# Fitting a nanobody to a dinitrogenase cofactor biosynthesis domain

How can a binder satisfy exposed backbone, greasy side chains and charges of both signs on one small surface? That is the problem posed by this site on a dinitrogenase iron-molybdenum cofactor biosynthesis domain-containing protein from Bacillota.

Target sequence: MRIAIPVVSGEVFSPLANAEAFHFYEDDHGKIVREFLEPMEENGTDAAVGLLERYGIDALLCGTIDDTERTAVGMAGIMLFPGYSGKADDAALRFLSGSVVSDPNNHCNACGFKGACSLKDKGGCGGN

Starting nanobody (VHH): EVQLVESGGRLVRTGGSLRLSCAASGRTSGVLLVGWFRQAPGKEREVVAAIDLPKGITWHADFVKGRFTISRDNAKNTVYLQMNSLKPEDTAVYYCAASLNTVVLEGAFDYWGQGTQVTVSS

Predicted complex (target, then binder):
Amino acid sequence: MRIAIPVVSGEVFSPLANAEAFHFYEDDHGKIVREFLEPMEENGTDAAVGLLERYGIDALLCGTIDDTERTAVGMAGIMLFPGYSGKADDAALRFLSGSVVSDPNNHCNACGFKGACSLKDKGGCGGN
Amino acid sequence: EVQLVESGGRLVRTGGSLRLSCAASGRTSGVLLVGWFRQAPGKEREVVAAIDLPKGITWHADFVKGRFTISRDNAKNTVYLQMNSLKPEDTAVYYCAASLNTVVLEGAFDYWGQGTQVTVSS
């Protein structure tokens, strides 16, 4: 499984479109067998998704995700795991242990804008 | 436009096994993600496993890893949850859900089945 995390200074960054880089991790039977940092040379959702597709990414771990980003990543067939924060290496290790970590106290991670913290209350981020 | 019907829930003993089925019908061509969720009495509904339909990539929650396995049969439009080494804590209503996106969160799923009861006796 190939995993990507958008980063600024080694930490999970949102929005996806403005990340400095993606940190890539390749999993083989629960072990990271390769990792590297791939700088973004162009900003924007299309550039980010194009990079993810080029490297054959299976899963994207991110903090928050807006409707445009969710649509573009979904059309690329990439699984989305929002709700991560802090160091990218720690997020990758938690994910590979099989944990989905939405911080129960950080309901805003999935929607990425003011006051929209519960997916149940909003019927999904952006409803598209 | 997507209908989901779960089946296979029943009473089993601790340590037993069970396979749940989720049959999909209707306009399924736009579905990108199928997930299994569960809700125990008095608890919030929680994601158990998910499968990405275009690539067949699977994911399992930590509390079921090594015991539960999500799978699919494309020819039958059916997704399965194989549950092994069942514990009383696995007692819940199990729901199948489908999404037109790939976000693995409850609120991102657009279509839901009515659920099937799994009861694990000690």
């Amino acid at each position: 499984m190939r995993i990507a995390i958008p980063v600024v200074s080694g930490e999970v960054f949102s929005p996806l479109a403005n990340a400095e880089a993606f940190h890539f991790y390749e999993d083989d039977h629960g072990k990271i067998v390769r990792e590297f940092l791939e700088p973004m040379e162009e900003n924007g959702t299309d550039a980010a998704v194009g990079l993810l597709e080029r490297y054959g990414i299976d899963a994207l771990l991110c903090g928050t995700i807006d409707d445009t980003e969710r649509t573009a990543v979904g059309m690329a067939g990439i699984m989305l795991f929002p709700g991560y924060s802090g160091k990218a290496d720690d997020a990758a290790l938690r994910f590979l242990s099989g944990s989905v970590v939405s911080d129960p106290n950080n309901h805003c991670n999935a929607c990425g804008f003011k006051g929209a913290c519960s997916l149940k209350d909003k019927g999904g981020c952006g409803g598209n | 436009e997507v209908q989901l019907v779960e089946s296979g829930g029943r009473l089993v003993r601790t340590g037993g096994s069970l396979r749940l089925s989720c049959a999909a019908s209707g306009r399924t061509s736009g579905v990108l993600l199928v997930g299994w969720f569960r809700q125990a009495p008095g608890k919030e509904r929680e994601v158990v496993a998910a499968i990405d339909l275009p690539k067949g990539i699977t994911w399992h929650a930590d509390f079921v890893k090594g015991r539960f396995t999500i799978s699919r049969d494309n020819a039958k439009n059916t997704v399965y949850l194989q549950m092994n080494s069942l514990k009383p804590e696995d007692t819940a209503v199990y729901y199948c859900a489908a999404s037109l996106n790939t976000v693995v969160l409850e609120g991102a799923f657009d279509y839901w089945g009515q659920g099937t009861q799994v009861t694990v006796s000690s």

All structures and binding effects described here are computed, not measured in a laboratory. Numbering runs sequentially along each chain, without an antibody scheme. Each variant is made from, and compared with, the working design, meaning the best so far.

## The CDR3 and CDR2 binding loops

Binder N101 rests against target R70, and binder V103 against target R70, L80 and P82. Is N to E at position 101 with V to W at position 103 better, worse or a tie?

Result: Far worse, by prediction. No reliable pose emerges, and neither change can be blamed alone.

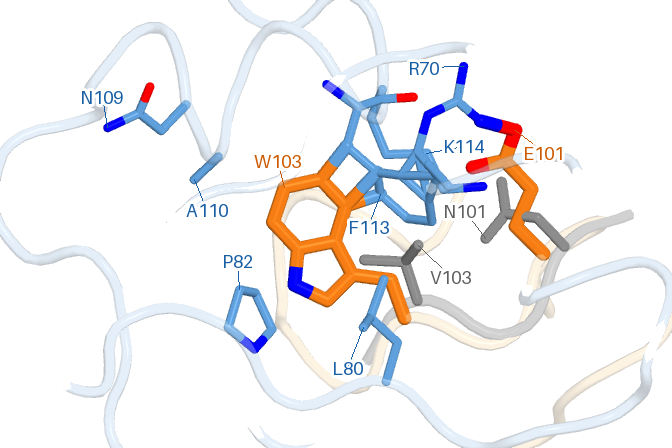
N to E at position 101 and V to W at position 103 near target R70, L80 and P82, with old side chains gray, new ones orange and target residues blue. Each close-up shows one of several predicted models, with close polar atoms joined by dashes; the discussion ignores those that don't recur across predictions.

Binder W59 lies against target F81, F95 and V100. How does W to M at position 59, with N to W at position 101 beside target R70, affect complex formation?

Result: It is predicted to be strongly disfavoured, with no dependable structure to show why.

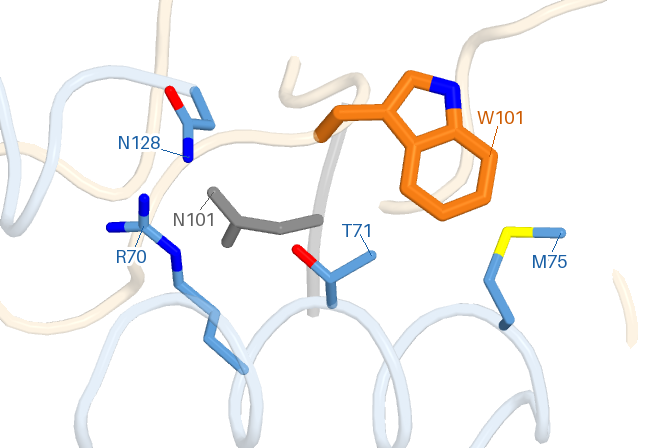
N to W at position 101, overlaid on the earlier pose near target R70, T71 and M75.

Might V to S at position 103 with G to Y at position 107 bind more poorly? The valine touches target R70, L80 and P82; the glycine has no steady partner.

Result: Yes, much poorer binding is expected. The pose is uncertain; lost nonpolar contact or added bulk could be responsible.

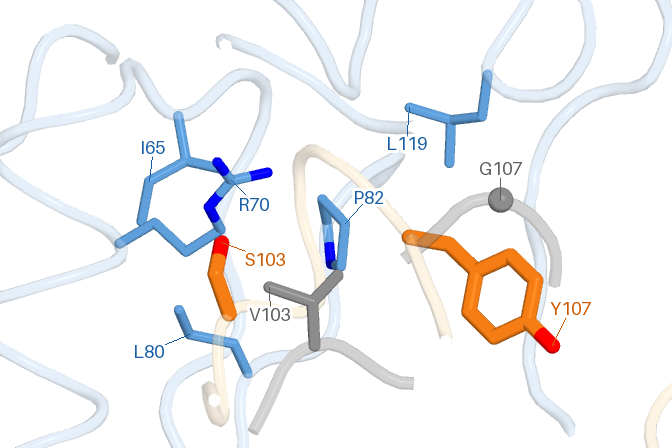
V to S at position 103 and G to Y at position 107, overlaid on the earlier pose near target R70, L80 and P82.

Binder D52 touches target M79. Does D to E at position 52, with V to Y at position 103 beside target L80 and P82, make a stronger binder?

Result: No, it is predicted to be weaker, and its placement is unresolved. Both side chains grow, so crowding is possible.

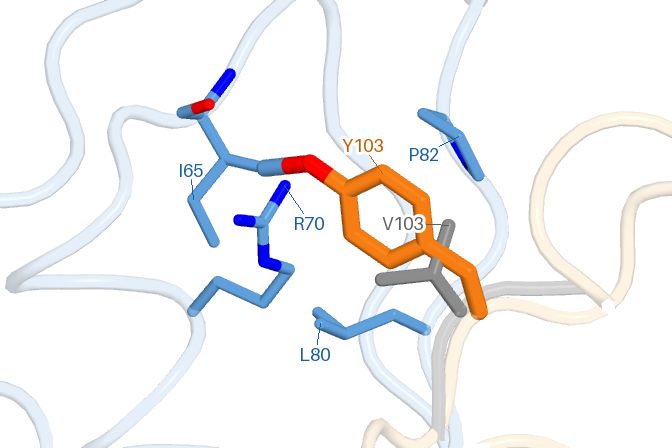
V to Y at position 103 near target I65, R70, L80 and P82.

Binder T58 only grazes target M1. Would you expect T to W at position 58 to help engagement?

Result: No, it is expected to hinder it. No trustworthy pose results, and so faint an original contact does not explain the loss.

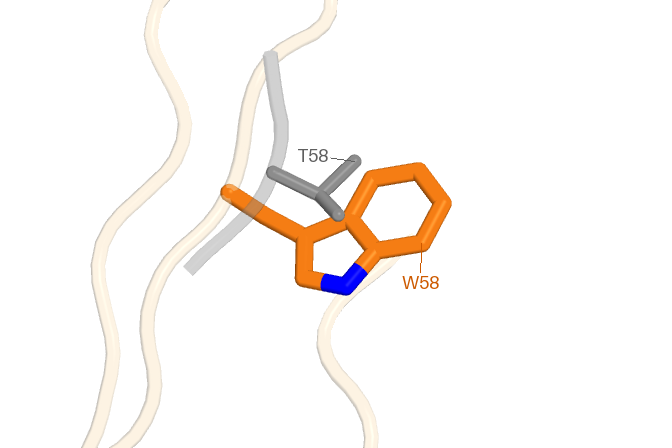
T to W at position 58, with no target residue close enough to draw.

## Around target D58, G74 and G77

Binder K55 forms a salt bridge with target D58 and a hydrogen bond to the backbone of target I57. Is K to R at position 55 better, worse or a tie?

Result: Far better in the model, and it becomes the working design. R55 keeps both interactions, lies against target G77 and hydrogen-bonds to its backbone, probably because arginine offers more donors over a wider span. The pose shifts: binder L33 and V104 gain contact with target M79, while binder T102 stops packing against target I78.

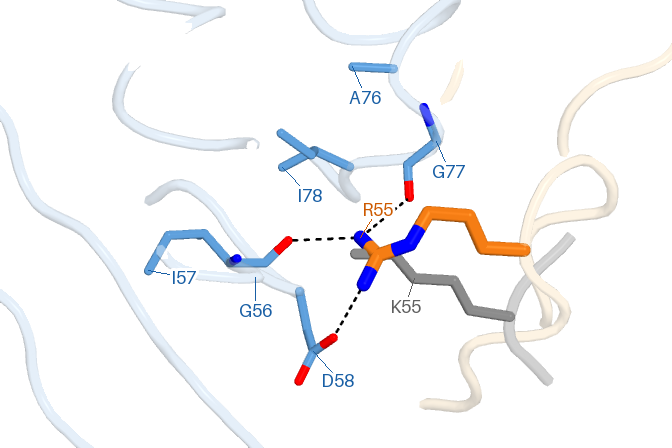
K to R at position 55 near target I57, D58 and G77.

Binder T102 touches target G74 and hydrogen-bonds to the backbones of target I78 and L80. What does T to L at position 102 do to complex formation?

Result: It is predicted to be strongly disfavoured. Leucine keeps the backbone bond to target L80 and touches target G77, I78 and M79, but the I78 hydrogen bond disappears. Binder L32, L33 and D52 lose contacts as the pose moves. Threonine's compact shape and hydroxyl likely suit this spot.

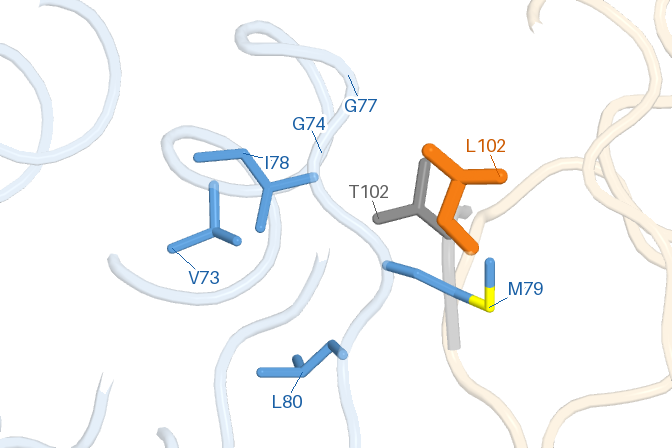
T to L at position 102 near target G74, I78 and L80.

Binder D52 now sits against target G77 and M79. Might D to W at position 52 bind more poorly?

Result: Yes, far poorer binding is expected. No convincing pose is found, perhaps because the large ring lacks room.

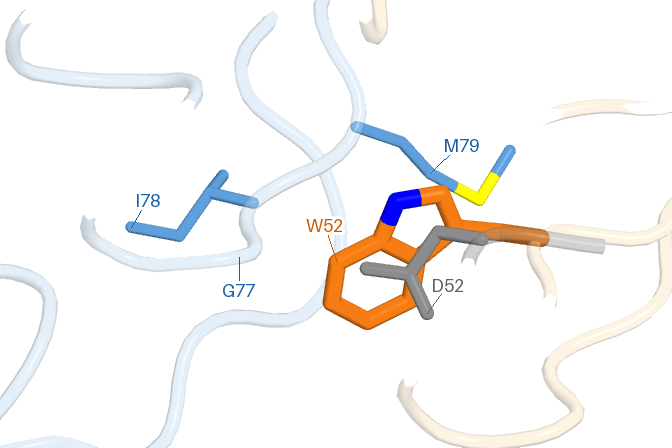
D to W at position 52 near target G77, I78 and M79.

Binder L32, in CDR1, covers target G74. Does L to N at position 32 give a stronger binder?

Result: No, it is predicted to be much weaker, without a settled pose. Glycine leaves an open patch on the target helix, which a nonpolar side chain may cover better than an amide.

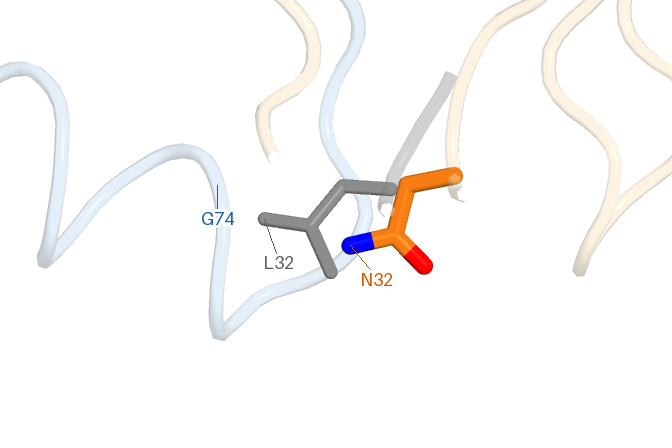
L to N at position 32 beside target G74.

## CDR3 beside target P82 and R70

Binder L105 contacts target P82 and A110. Would you expect L to Q at position 105 to help engagement?

Result: No, predicted engagement is about the same, so the working design keeps leucine. Glutamine still reaches target P82, suggesting leucine is not essential. The shifted pose loses contacts from binder L32 to target G74 and from binder D52 and P54 to target G77, at no apparent cost.

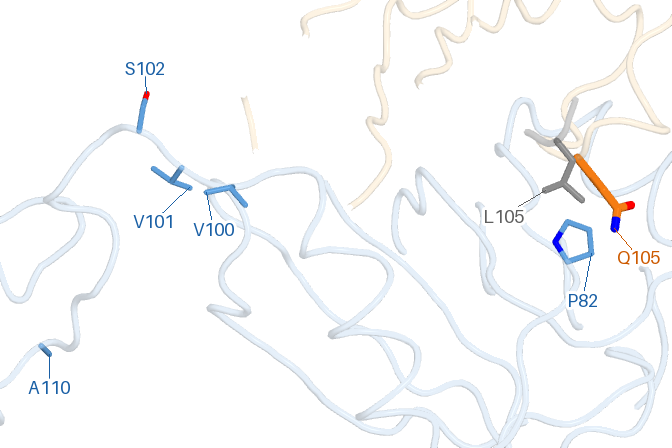
L to Q at position 105 near target P82 and A110.

Binder A108 just brushes target F113. Is A to E at position 108 better, worse or a tie?

Result: Better, by prediction, and the change is carried forward. E108 forms a salt bridge with target R70, so the gain plausibly comes from giving a nearly idle position a complementary charge.

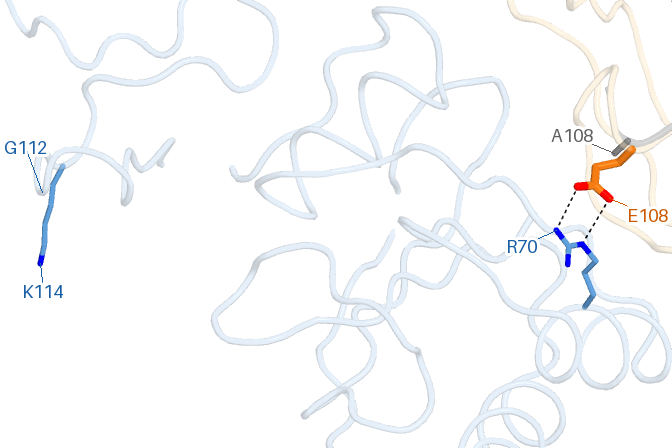
A to E at position 108 near target R70 and K114.

Binder N101 and V103 both meet target R70, and the valine also touches target I65, L80 and P82. How does N to R at position 101 with V to L at position 103 affect complex formation?

Result: It is predicted to be heavily disfavoured, with no reliable pose. Repulsion from target R70 or a poor fit for leucine could each contribute.

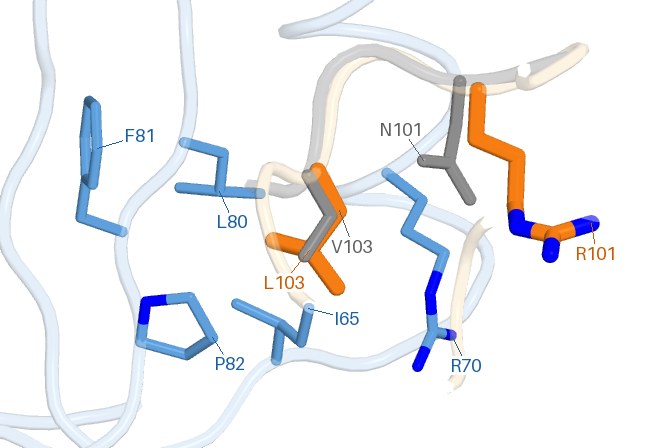
N to R at position 101 and V to L at position 103, overlaid on the earlier pose near target I65, R70 and L80.

## The target's M79 strand and its surroundings

Binder L32 now contacts target G74 and M75, while binder I51 hardly reaches target M79. Might L to T at position 32 with I to Y at position 51 bind more poorly?

Result: Yes, much poorer binding is expected. The pose moves, and neither new residue holds a steady contact. Losing leucine may matter again, though the tyrosine's effect cannot be separated.

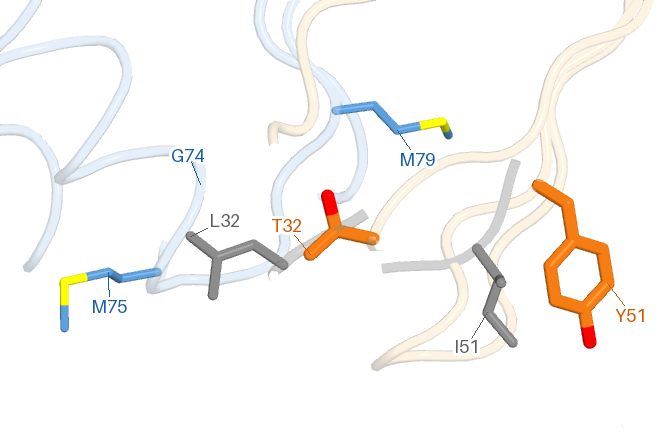
L to T at position 32 and I to Y at position 51 near target G74, M75 and M79.

Binder V104 lies against target M79 and F81 and pairs backbone to backbone with target L80. Does V to P at position 104 make a stronger binder?

Result: No, it is predicted to be far weaker, with uncertain placement. Proline lacks a backbone NH and restricts the chain, which probably disrupts the pairing.

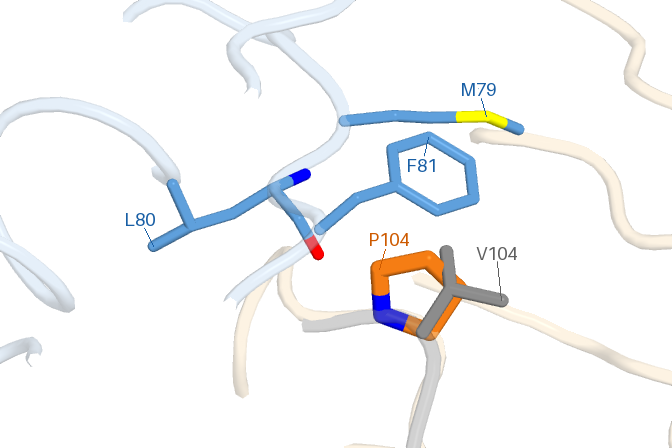
V to P at position 104, overlaid on the earlier pose near target M79, L80 and F81.

Binder T58 skims target M1 and M79. Would you expect T to E at position 58 to help engagement?

Result: No, modelled engagement seems unaffected, and threonine stays. Glutamate only grazes target M1, apparently finding no partner for its charge.

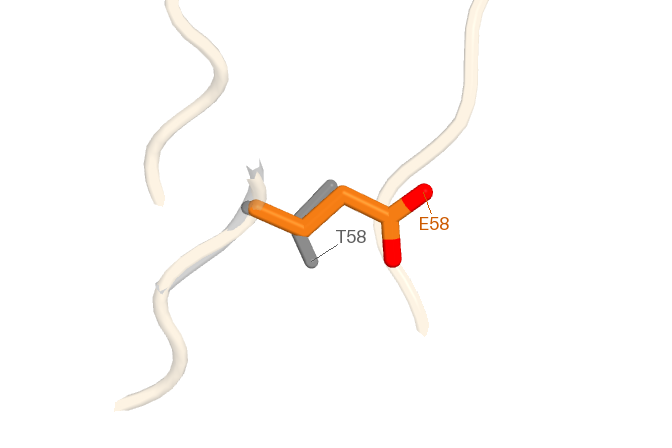
T to E at position 58, with the old binder overlaid on the new pose and no target residue close enough to draw.

Binder D52 touches target G77 and M79, and binder L105 touches target P82. Is D to A at position 52 with L to Q at position 105 better, worse or a tie?

Result: Better in the prediction, and both changes enter the working design. A52 retains target M79, Q105 scarcely reaches target P82, and binder R55 loses its hydrogen bond to target G77. These thinner contacts do not explain the gain. Since glutamine alone tied earlier, alanine is the likelier cause, perhaps by removing a charge from beside nonpolar M79.

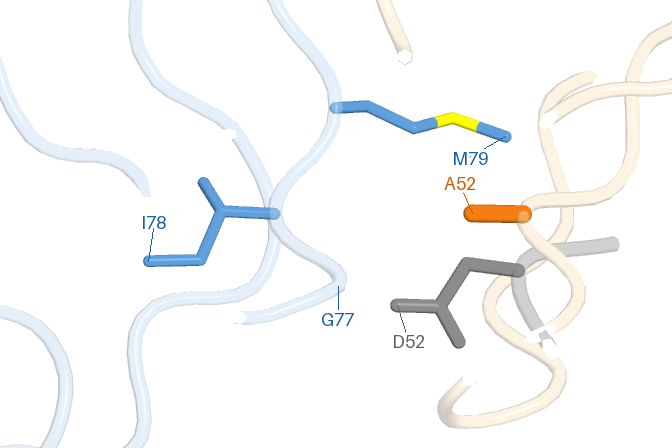
D to A at position 52 near target G77, I78 and M79.

Binder P54 meets target G77, and binder W59 spans target M79, F81 and F95. How does P to V at position 54 with W to P at position 59 affect complex formation?

Result: It is predicted to be strongly disfavoured. V54 still meets target G77, but P59 touches target M1 and D58 instead. In the shifted pose, binder F63 reaches target F81, while binder I57 and D62 lose target D58 and G98, respectively. Losing the aromatic ring is a plausible cause, though it is not isolated.

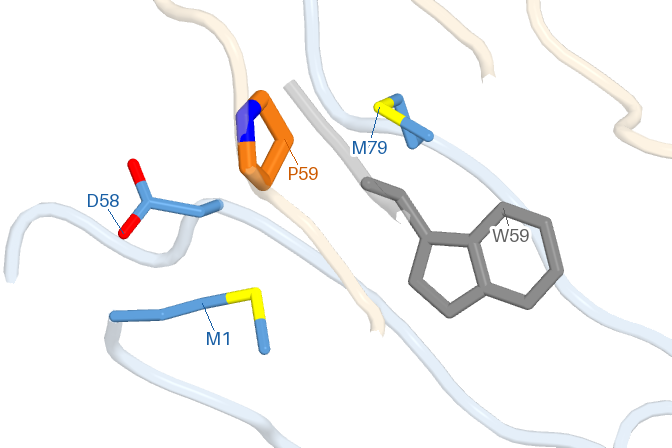
W to P at position 59 near target M1, D58 and M79, with the old binder overlaid on the new pose.

## The whole interface

The best design overall carries D to A at position 52, K to R at position 55, L to Q at position 105 and A to E at position 108. Its interface is confidently modelled, and it is predicted to bind far better than the start.

Final sequence: EVQLVESGGRLVRTGGSLRLSCAASGRTSGVLLVGWFRQAPGKEREVVAAIALPRGITWHADFVKGRFTISRDNAKNTVYLQMNSLKPEDTAVYYCAASLNTVVQEGEFDYWGQGTQVTVSS

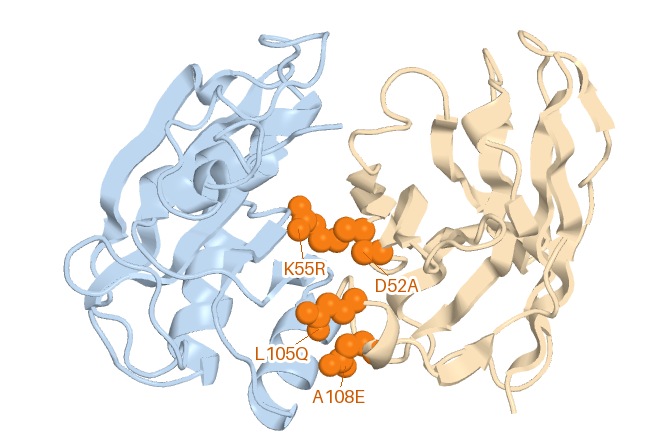
The final complex, with the target pale blue, the binder pale orange and side chains that differ from the start as orange spheres.

What does this target want from a binder? The predictions favour a CDR3 that pairs with the backbone of target L80 through binder T102 and V104, with the threonine also bonding to target I78. Around it they favour nonpolar cover: binder L32 over target G74 and, on the evidence of paired changes only, binder V103 by target P82 and binder W59 across target M79, F81 and F95. They also favour complementary charges, with binder R55 facing target D58 and binder E108 facing target R70, and probably a small, neutral residue at binder position 52.

On the binder, the predictions tolerate glutamine at 105 and glutamate at 58. They argue against tryptophan at 52 or 58, asparagine at 32, leucine at 102 and proline at 104.